# Side-chain replacements in a minibinder against a streptococcal acetyltransferase

The target is a GNAT family acetyltransferase from Streptococcus ferus. The site comprises its N-terminal strand and a neighbouring helix, and the starting design, a 64-residue minibinder, laid its own first strand antiparallel to the target's.

Target sequence: MKIEQEVFFQEARSEDAEGFIALLHRGAEDSDFLILDQDYFAGQEAALGQVFDNSFQTSGSFYLLAKIGQKPIGALTIKADAHPRMNHIGDLFMLVAKDYWNQGIGQILLEEGIRWAEETASIRRLELTVQKRNSPAVHLYEKFGFEIEGTKQRGAKTKDGEFLDVYLMGKLID

Starting design: MRDRRDIALRIVKDEKGNRFYLLRYRNRDGERSVFAVYKNGDPYKSFEELREEYPEVAEEVEKW

Structure prediction before any mutation:
């Protein structure tokens, strides 16, 4: 018997900024499930690193990485809305690199994100968008108490121009 | 104030090609090992059952 893989789930720090940006770009290359501008975070590694380090000082953000060695292969982020009358709403984003799908990594990320939201007193709602066709992700979110609250018809399109419906999903945190 | 998330997952493979997913939580007071075995997506029901069927895997959990 031998260890094939070790994965560490650790909150992001400043040194993780470059690897996180690389993960986002890889995710956008792997599928049309992630839609990312090519210049997203371009030249902003240091600023993102500061955001990661500051997240331990605030109750409004959470950045969790799944890593092999020092390389991020998955991420979950939760960010409260900036507006004080909406800052109880956490915007949830999750990505796992395609080579690591169907290994329980997304479930662990999601469970820990929900646990964080339950522990922080300021978040009372999590919300996300997900393509209707991404049935495994929709099922996972439903398993953990997210409900479909609306459908954005033609909410996205593929690289080839095919329109995609997008679900808005929400979970209340009490 | 809050515990930072520090969770380790080991994916181990036996000689027959079975994959086992071993999960360990760590917090500031200590650690708690949780494991999952994925073979066709099925988790194990108990550590006793794991020890009986896959003693080498159970030993790895206990070492960790």

All structures and binding outcomes here were computed, not measured. Each step altered the best binder so far, called the reference.

## Step 1: I7V + Y21R

Binder Ile7 made a backbone hydrogen bond with target Phe9 and packed against it and Glu112, while binder Tyr21 rested on target Gln103. The I7V + Y21R form was predicted to outperform the starting design and became the reference.

Val7 kept isoleucine's contacts, and Arg21 only grazed target Gln103 and Gly104. Binder Arg4 gained a salt bridge to target Glu11, which may have helped, but neither replacement can be credited alone.

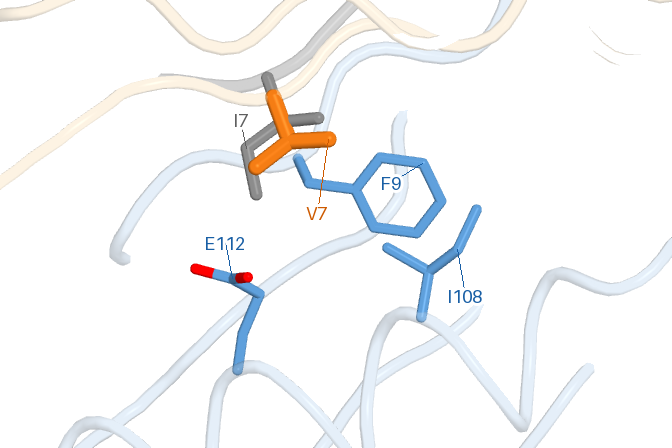
I7V beside target Phe9, Ile108 and Glu112, with the old side chain gray, the new one orange and target residues blue. Here and below, any dashes link polar atoms that lie close in one sampled model; the discussion ignores those that don't recur across predictions.

## Step 2: I11L

Binder Ile11 paired through its backbone with target Glu4 and Gln5 and packed on Gln5 and Gln103. Introduced into the reference, I11L produced a predicted gain in binding and was kept.

Leucine made the same contacts, and binder Arg21 settled against target Gly104. Branching farther from the backbone may fit better between the glutamines, though the contacts hardly explain the gain.

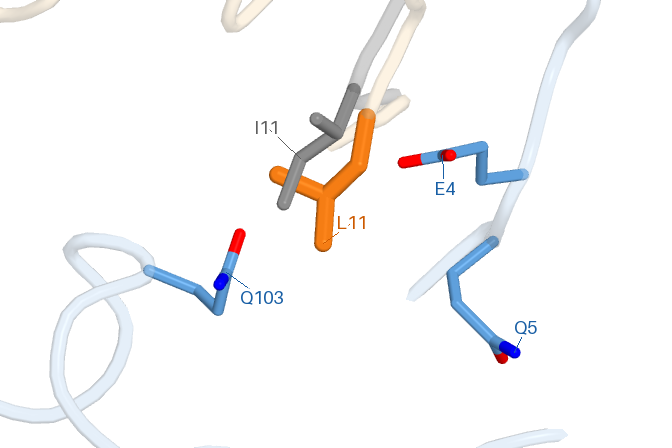
I11L with target Glu4, Gln5 and Gln103.

## Step 3: D6Y + W64R

Binder Asp6 only brushed target Phe9, as binder Trp64 did target Glu6. With D6Y + W64R in place, expected binding was far worse, and the pair was dropped.

No reliable pose emerged. Such marginal contacts do not explain this; either residue might instead support the binder's own fold.

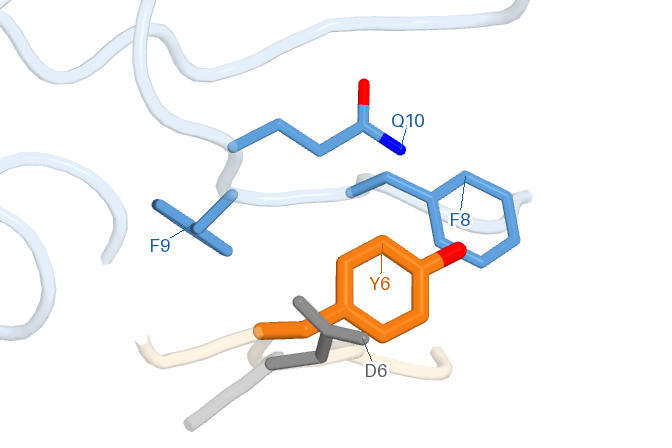
D6Y near target Phe8, Phe9 and Gln10.

## Step 4: E15H + E56A

Binder Glu15, in a loop, grazed target Met1, and Glu56, in the binder's second helix, packed against it. The calculation estimated that E15H + E56A diminished binding, so the reference stood.

Ala56 still touched target Met1, His15 found no stable partner, and binder Arg21 lost its packing on target Gly104. Removing two acids near the target's positive amino terminus may have been unfavorable.

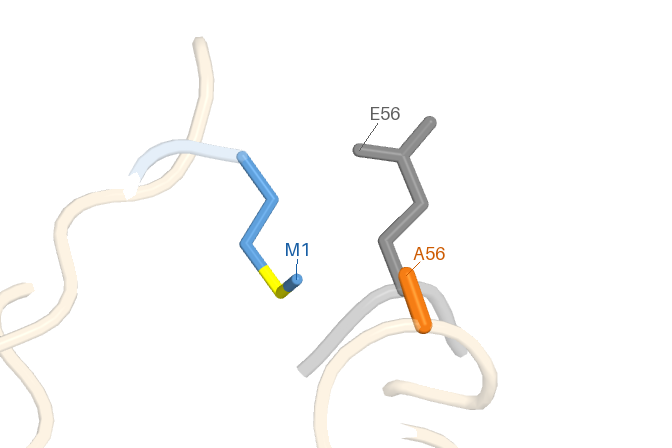
E56A next to target Met1.

## Step 5: D3K + V12A

Binder Asp3 lay in a loop, just reaching target Arg115 and Glu119, and binder Val12 packed on target Met1 and Ile3. The D3K + V12A form performed better in the prediction and became the reference.

Ala12 retained both contacts, while Lys3 merely skimmed target Glu119. Binder Lys13 gained a salt bridge to target Glu4, and binder Glu56 a hydrogen bond to the target's Met1 backbone. Alanine perhaps let the terminus settle closer, although lysine could also suit the acidic surroundings.

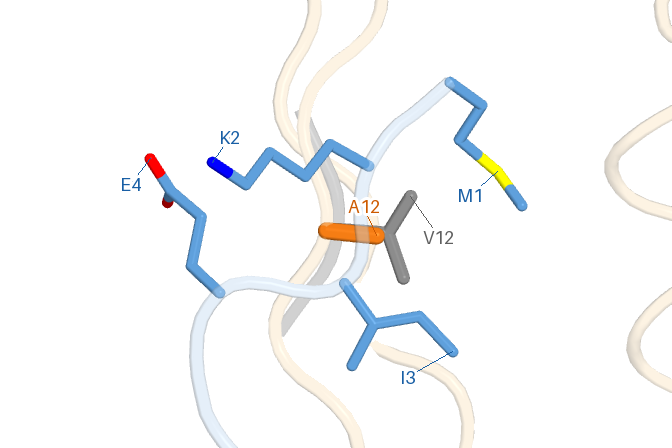
V12A beside target Met1, Lys2, Ile3 and Glu4.

## Step 6: K13Y + Y25E

Binder Lys13 paired with the backbone of target Lys2 and formed that salt bridge to Glu4; binder Tyr25 lightly touched target Glu111 and Glu112. Together, K13Y + Y25E produced a large loss in predicted binding and were discarded.

Tyr13 kept the backbone bond but could not form the salt bridge, and Glu25 put negative charge beside target Glu112. Either could be costly on this acidic surface. Binder Glu56 also released target Met1.

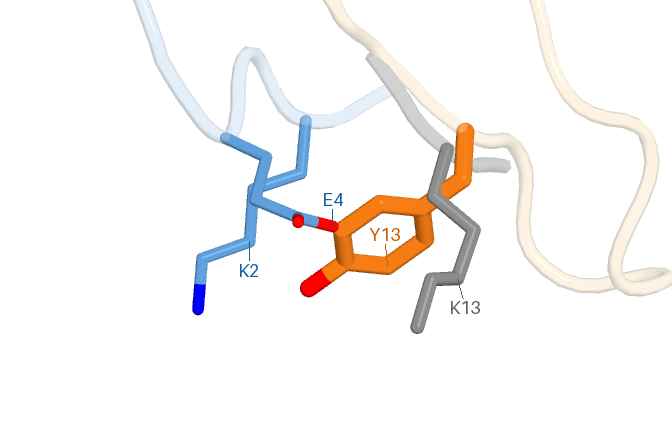
K13Y with target Lys2 and Glu4.

## Step 7: R4H

Binder loop residue Arg4 formed a salt bridge with target Glu11 and packed on Phe62. With R4H in place, the modelled binding was about the same, and arginine stayed.

His4 packed on target Glu11, Phe62, Glu112 and Trp116 and hydrogen-bonded to Glu112. These contacts apparently only offset the lost salt bridge.

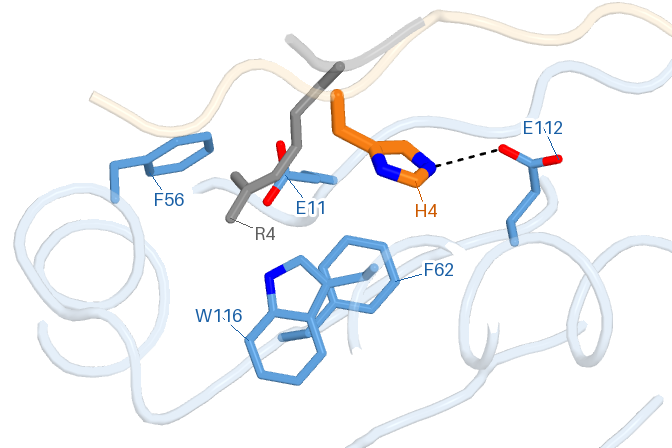
R4H among target Glu11, Phe56, Phe62, Glu112 and Trp116.

## Step 8: R2Q + L9K

Binder Arg2 by then had no persistent partner, whereas binder Leu9 paired with the backbone of target Val7 and packed on Val7 and Ile108. The model estimated that R2Q + L9K sharply diminished binding, and neither was kept.

The complex could not be placed with confidence. Lys9 is the likelier cause, since it would push a charge into a hydrophobic patch, but it was not tested alone.

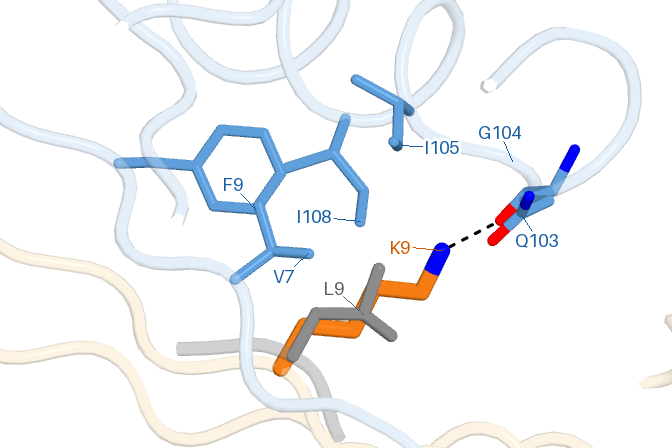
L9K facing target Val7, Phe9, Ile105 and Ile108.

## Step 9: L9V + E60M

Binder Leu9 lay against target Val7 and Ile108, and Glu60, on the binder's second helix, against target Met1 and Ile3. The L9V + E60M form was predicted to perform far worse than the reference and was set aside.

Val9 kept the backbone bond and packed on target Phe9 and Ile108, but no longer on Val7. Met60 kept glutamate's partners, yet binder Ala12 lost its packing, and Glu56 its hydrogen bond, with target Met1. Valine may underfill the patch, or methionine may disturb the terminus.

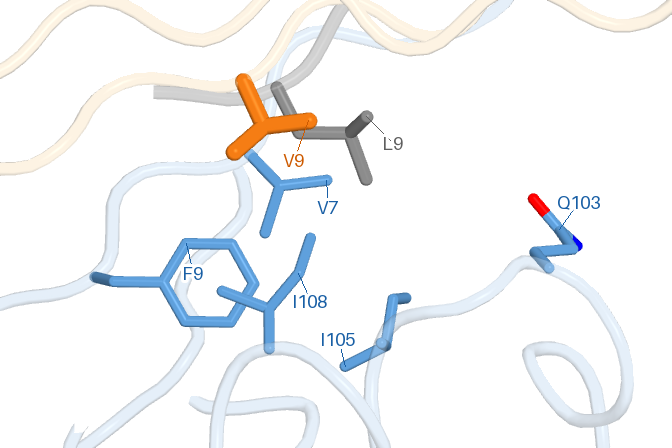
L9V facing target Val7, Phe9, Ile105 and Ile108.

## Step 10: L11S + A12D

Binder Leu11 packed on target Gln5 and Gln103, and binder Ala12 on target Met1 and Ile3. In the reference, L11S + A12D caused a large computed loss in binding and went no further.

There was no trustworthy pose. Serine would remove much of the packing surface, and aspartate would set a charge against nonpolar side chains while favoring strand structure poorly.

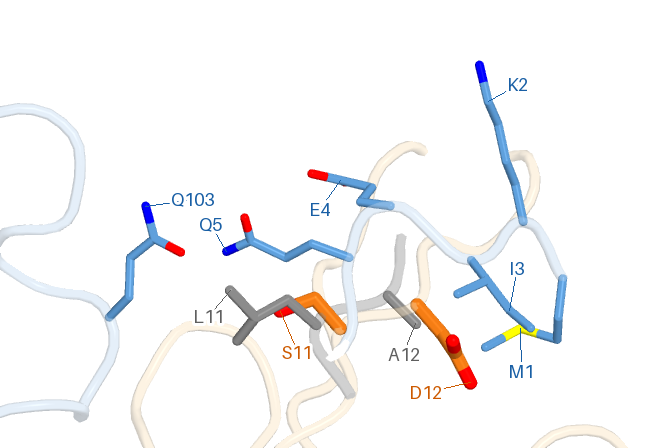
L11S + A12D along target Met1 to Gln5, with Gln103 nearby.

## Step 11: R2Y

Arg2, in the binder's N-terminal loop, had no lasting contact in the reference. With R2Y in place, the binder was expected to bind better, and this became the new reference.

Tyr2 packed on target Phe62, Trp116 and Glu119. The backbones of binder Met1, Tyr2 and Lys3 all hydrogen-bonded to target Glu119, with Lys3 also reaching target Arg115. The ring probably anchored a loose end on the aromatic patch.

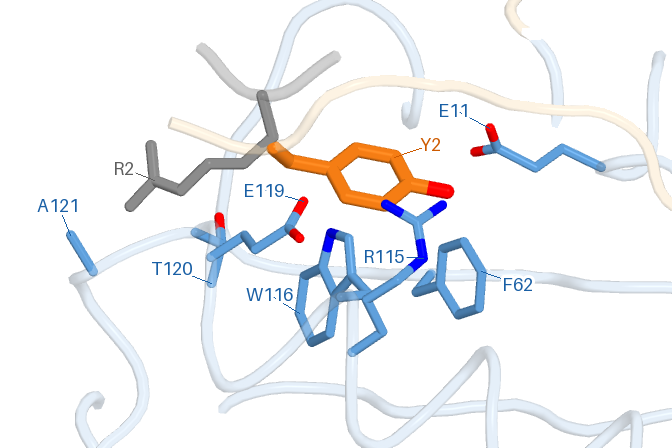
R2Y near target Phe62, Arg115, Trp116 and Glu119.

## Step 12: R10L

Binder Arg10 packed on target Ile3 and Glu6 and formed a salt bridge with Glu6. The calculation indicated that R10L greatly diminished binding, so arginine remained.

Leu10 preserved the packing but not the salt bridge, and binder Ala12 and Glu56 lost contacts with target Met1. As this replacement came alone, it strongly suggests that the charge pair matters.

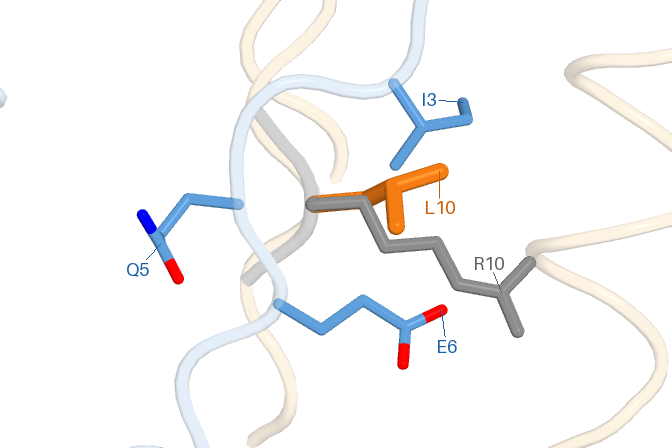
R10L beside target Ile3, Gln5 and Glu6.

## Step 13: A8L + Y38R

Binder Ala8 packed on target Phe8, while Tyr38, in the binder's third strand, had no consistent target contact. The A8L + Y38R form performed far worse in the model and was dropped.

Leu8 left target Phe8 and only grazed Glu6 and Val7, Arg38 found no partner, and binder Ala12 and Glu60 lost target Ile3. Leucine may be too bulky here, though Arg38 could have upset the binder's fold.

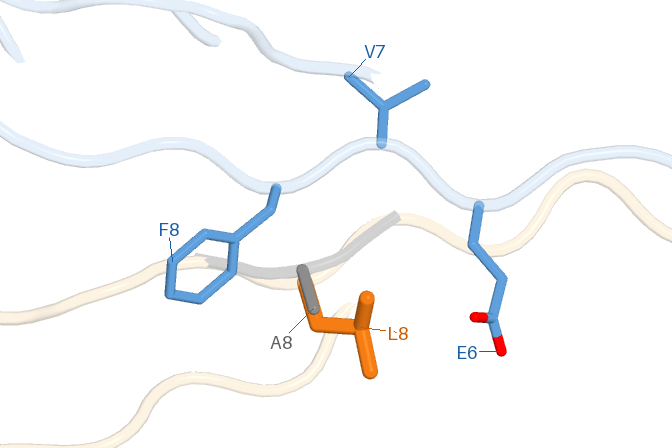
A8L with target Glu6, Val7 and Phe8.

## Step 14: R10L + D14A

Binder Arg10 lay on target Ile3 and paired its charge with target Glu6; binder Asp14 scarcely reached target Met1. Introducing R10L + D14A produced a large predicted loss in binding, and the reference was unchanged.

No dependable pose was found. R10L had been very damaging alone, so the missing salt bridge may suffice as an explanation, and D14A evidently did not compensate.

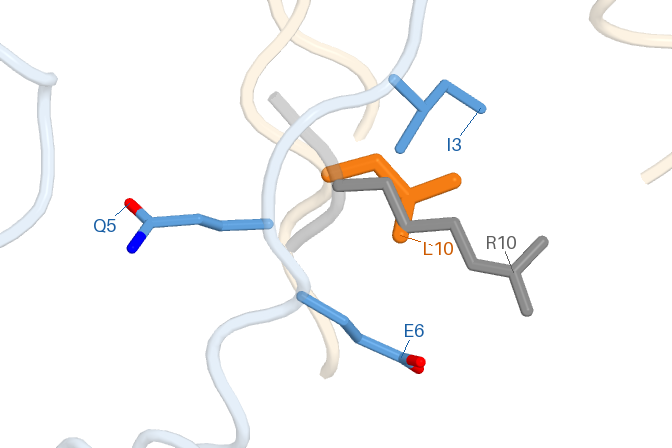
R10L near target Ile3, Gln5 and Glu6.

## Step 15: K13R + E15D

Binder Lys13 paired with the backbone of target Lys2 and packed on Glu4, no longer showing a salt bridge; binder Glu15 had no regular partner. With K13R + E15D in place, expected binding was essentially unchanged, and the pair was not adopted.

Arg13 restored the salt bridge to target Glu4, Asp15 stayed unengaged, and binder Glu56 lost its hydrogen bond to target Met1. The gain and loss may have cancelled.

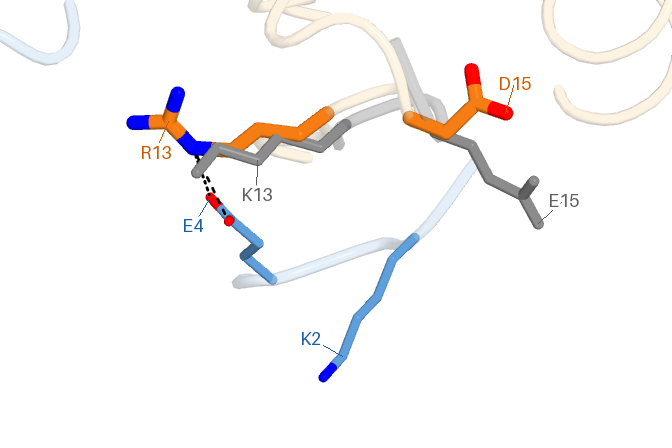
K13R + E15D, with target Lys2 and Glu4.

## Step 16: R21K

Arg21, in the binder's second strand, made only glancing contact with target Gln103 and Gly104. The model estimated that R21K left binding about the same, so arginine was retained.

Lys21 touched the same residues just as lightly, suggesting that this peripheral position accepts either basic side chain.

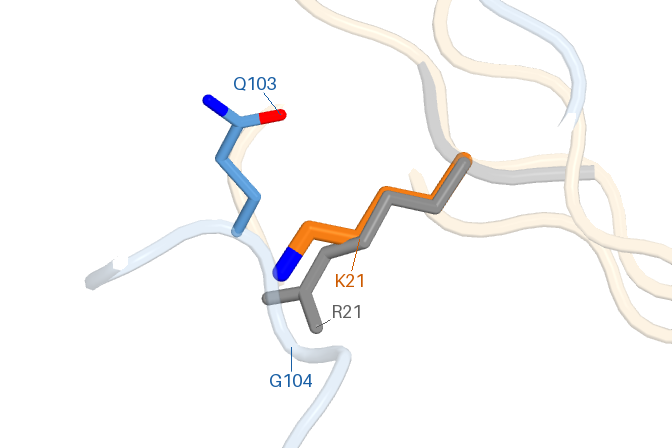
R21K near target Gln103 and Gly104.

## What this target wants from a binder

The best design carried R2Y + D3K + I7V + I11L + V12A + Y21R. It had a confidently modelled interface and was predicted to bind far better than the starting design.

Final design: MYKRRDVALRLAKDEKGNRFRLLRYRNRDGERSVFAVYKNGDPYKSFEELREEYPEVAEEVEKW

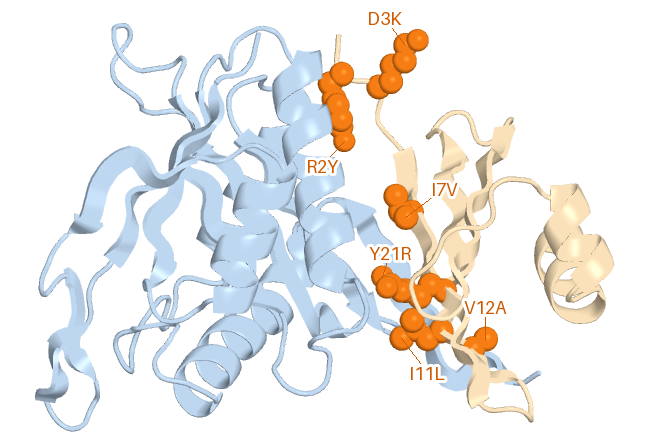
The whole final complex, with the target pale blue, the binder pale orange and side chains that differ from the start as orange spheres.

The predictions favor a binder that extends the target's sheet through backbone bonds at binder positions 7, 9, 11 and 13. On one face of that strand, they favor nonpolar side chains: valine at 7 against target Phe9, leucine at 9 against Val7 and Ile108, and leucine at 11 against Gln5 and Gln103. On the other, they favor arginine at 10 for target Glu6, flanked by alanines at 8 and 12 against target Phe8 and Ile3, although the alanines' roles were never isolated.

At one end, the predictions favor tyrosine at binder position 2 on target Phe62 and Trp116. At the other, the best design held target Met1 with binder Glu56, Val57 and Glu60. Binder position 4 tolerated arginine or histidine, and 13 and 21 either lysine or arginine.

The clearest thing to avoid is losing the charge of binder Arg10. Paired replacements also argue, less directly, against charged or shorter residues at binder position 9, polar ones at 11 and 12, bulk at 8, and an acid facing target Glu112.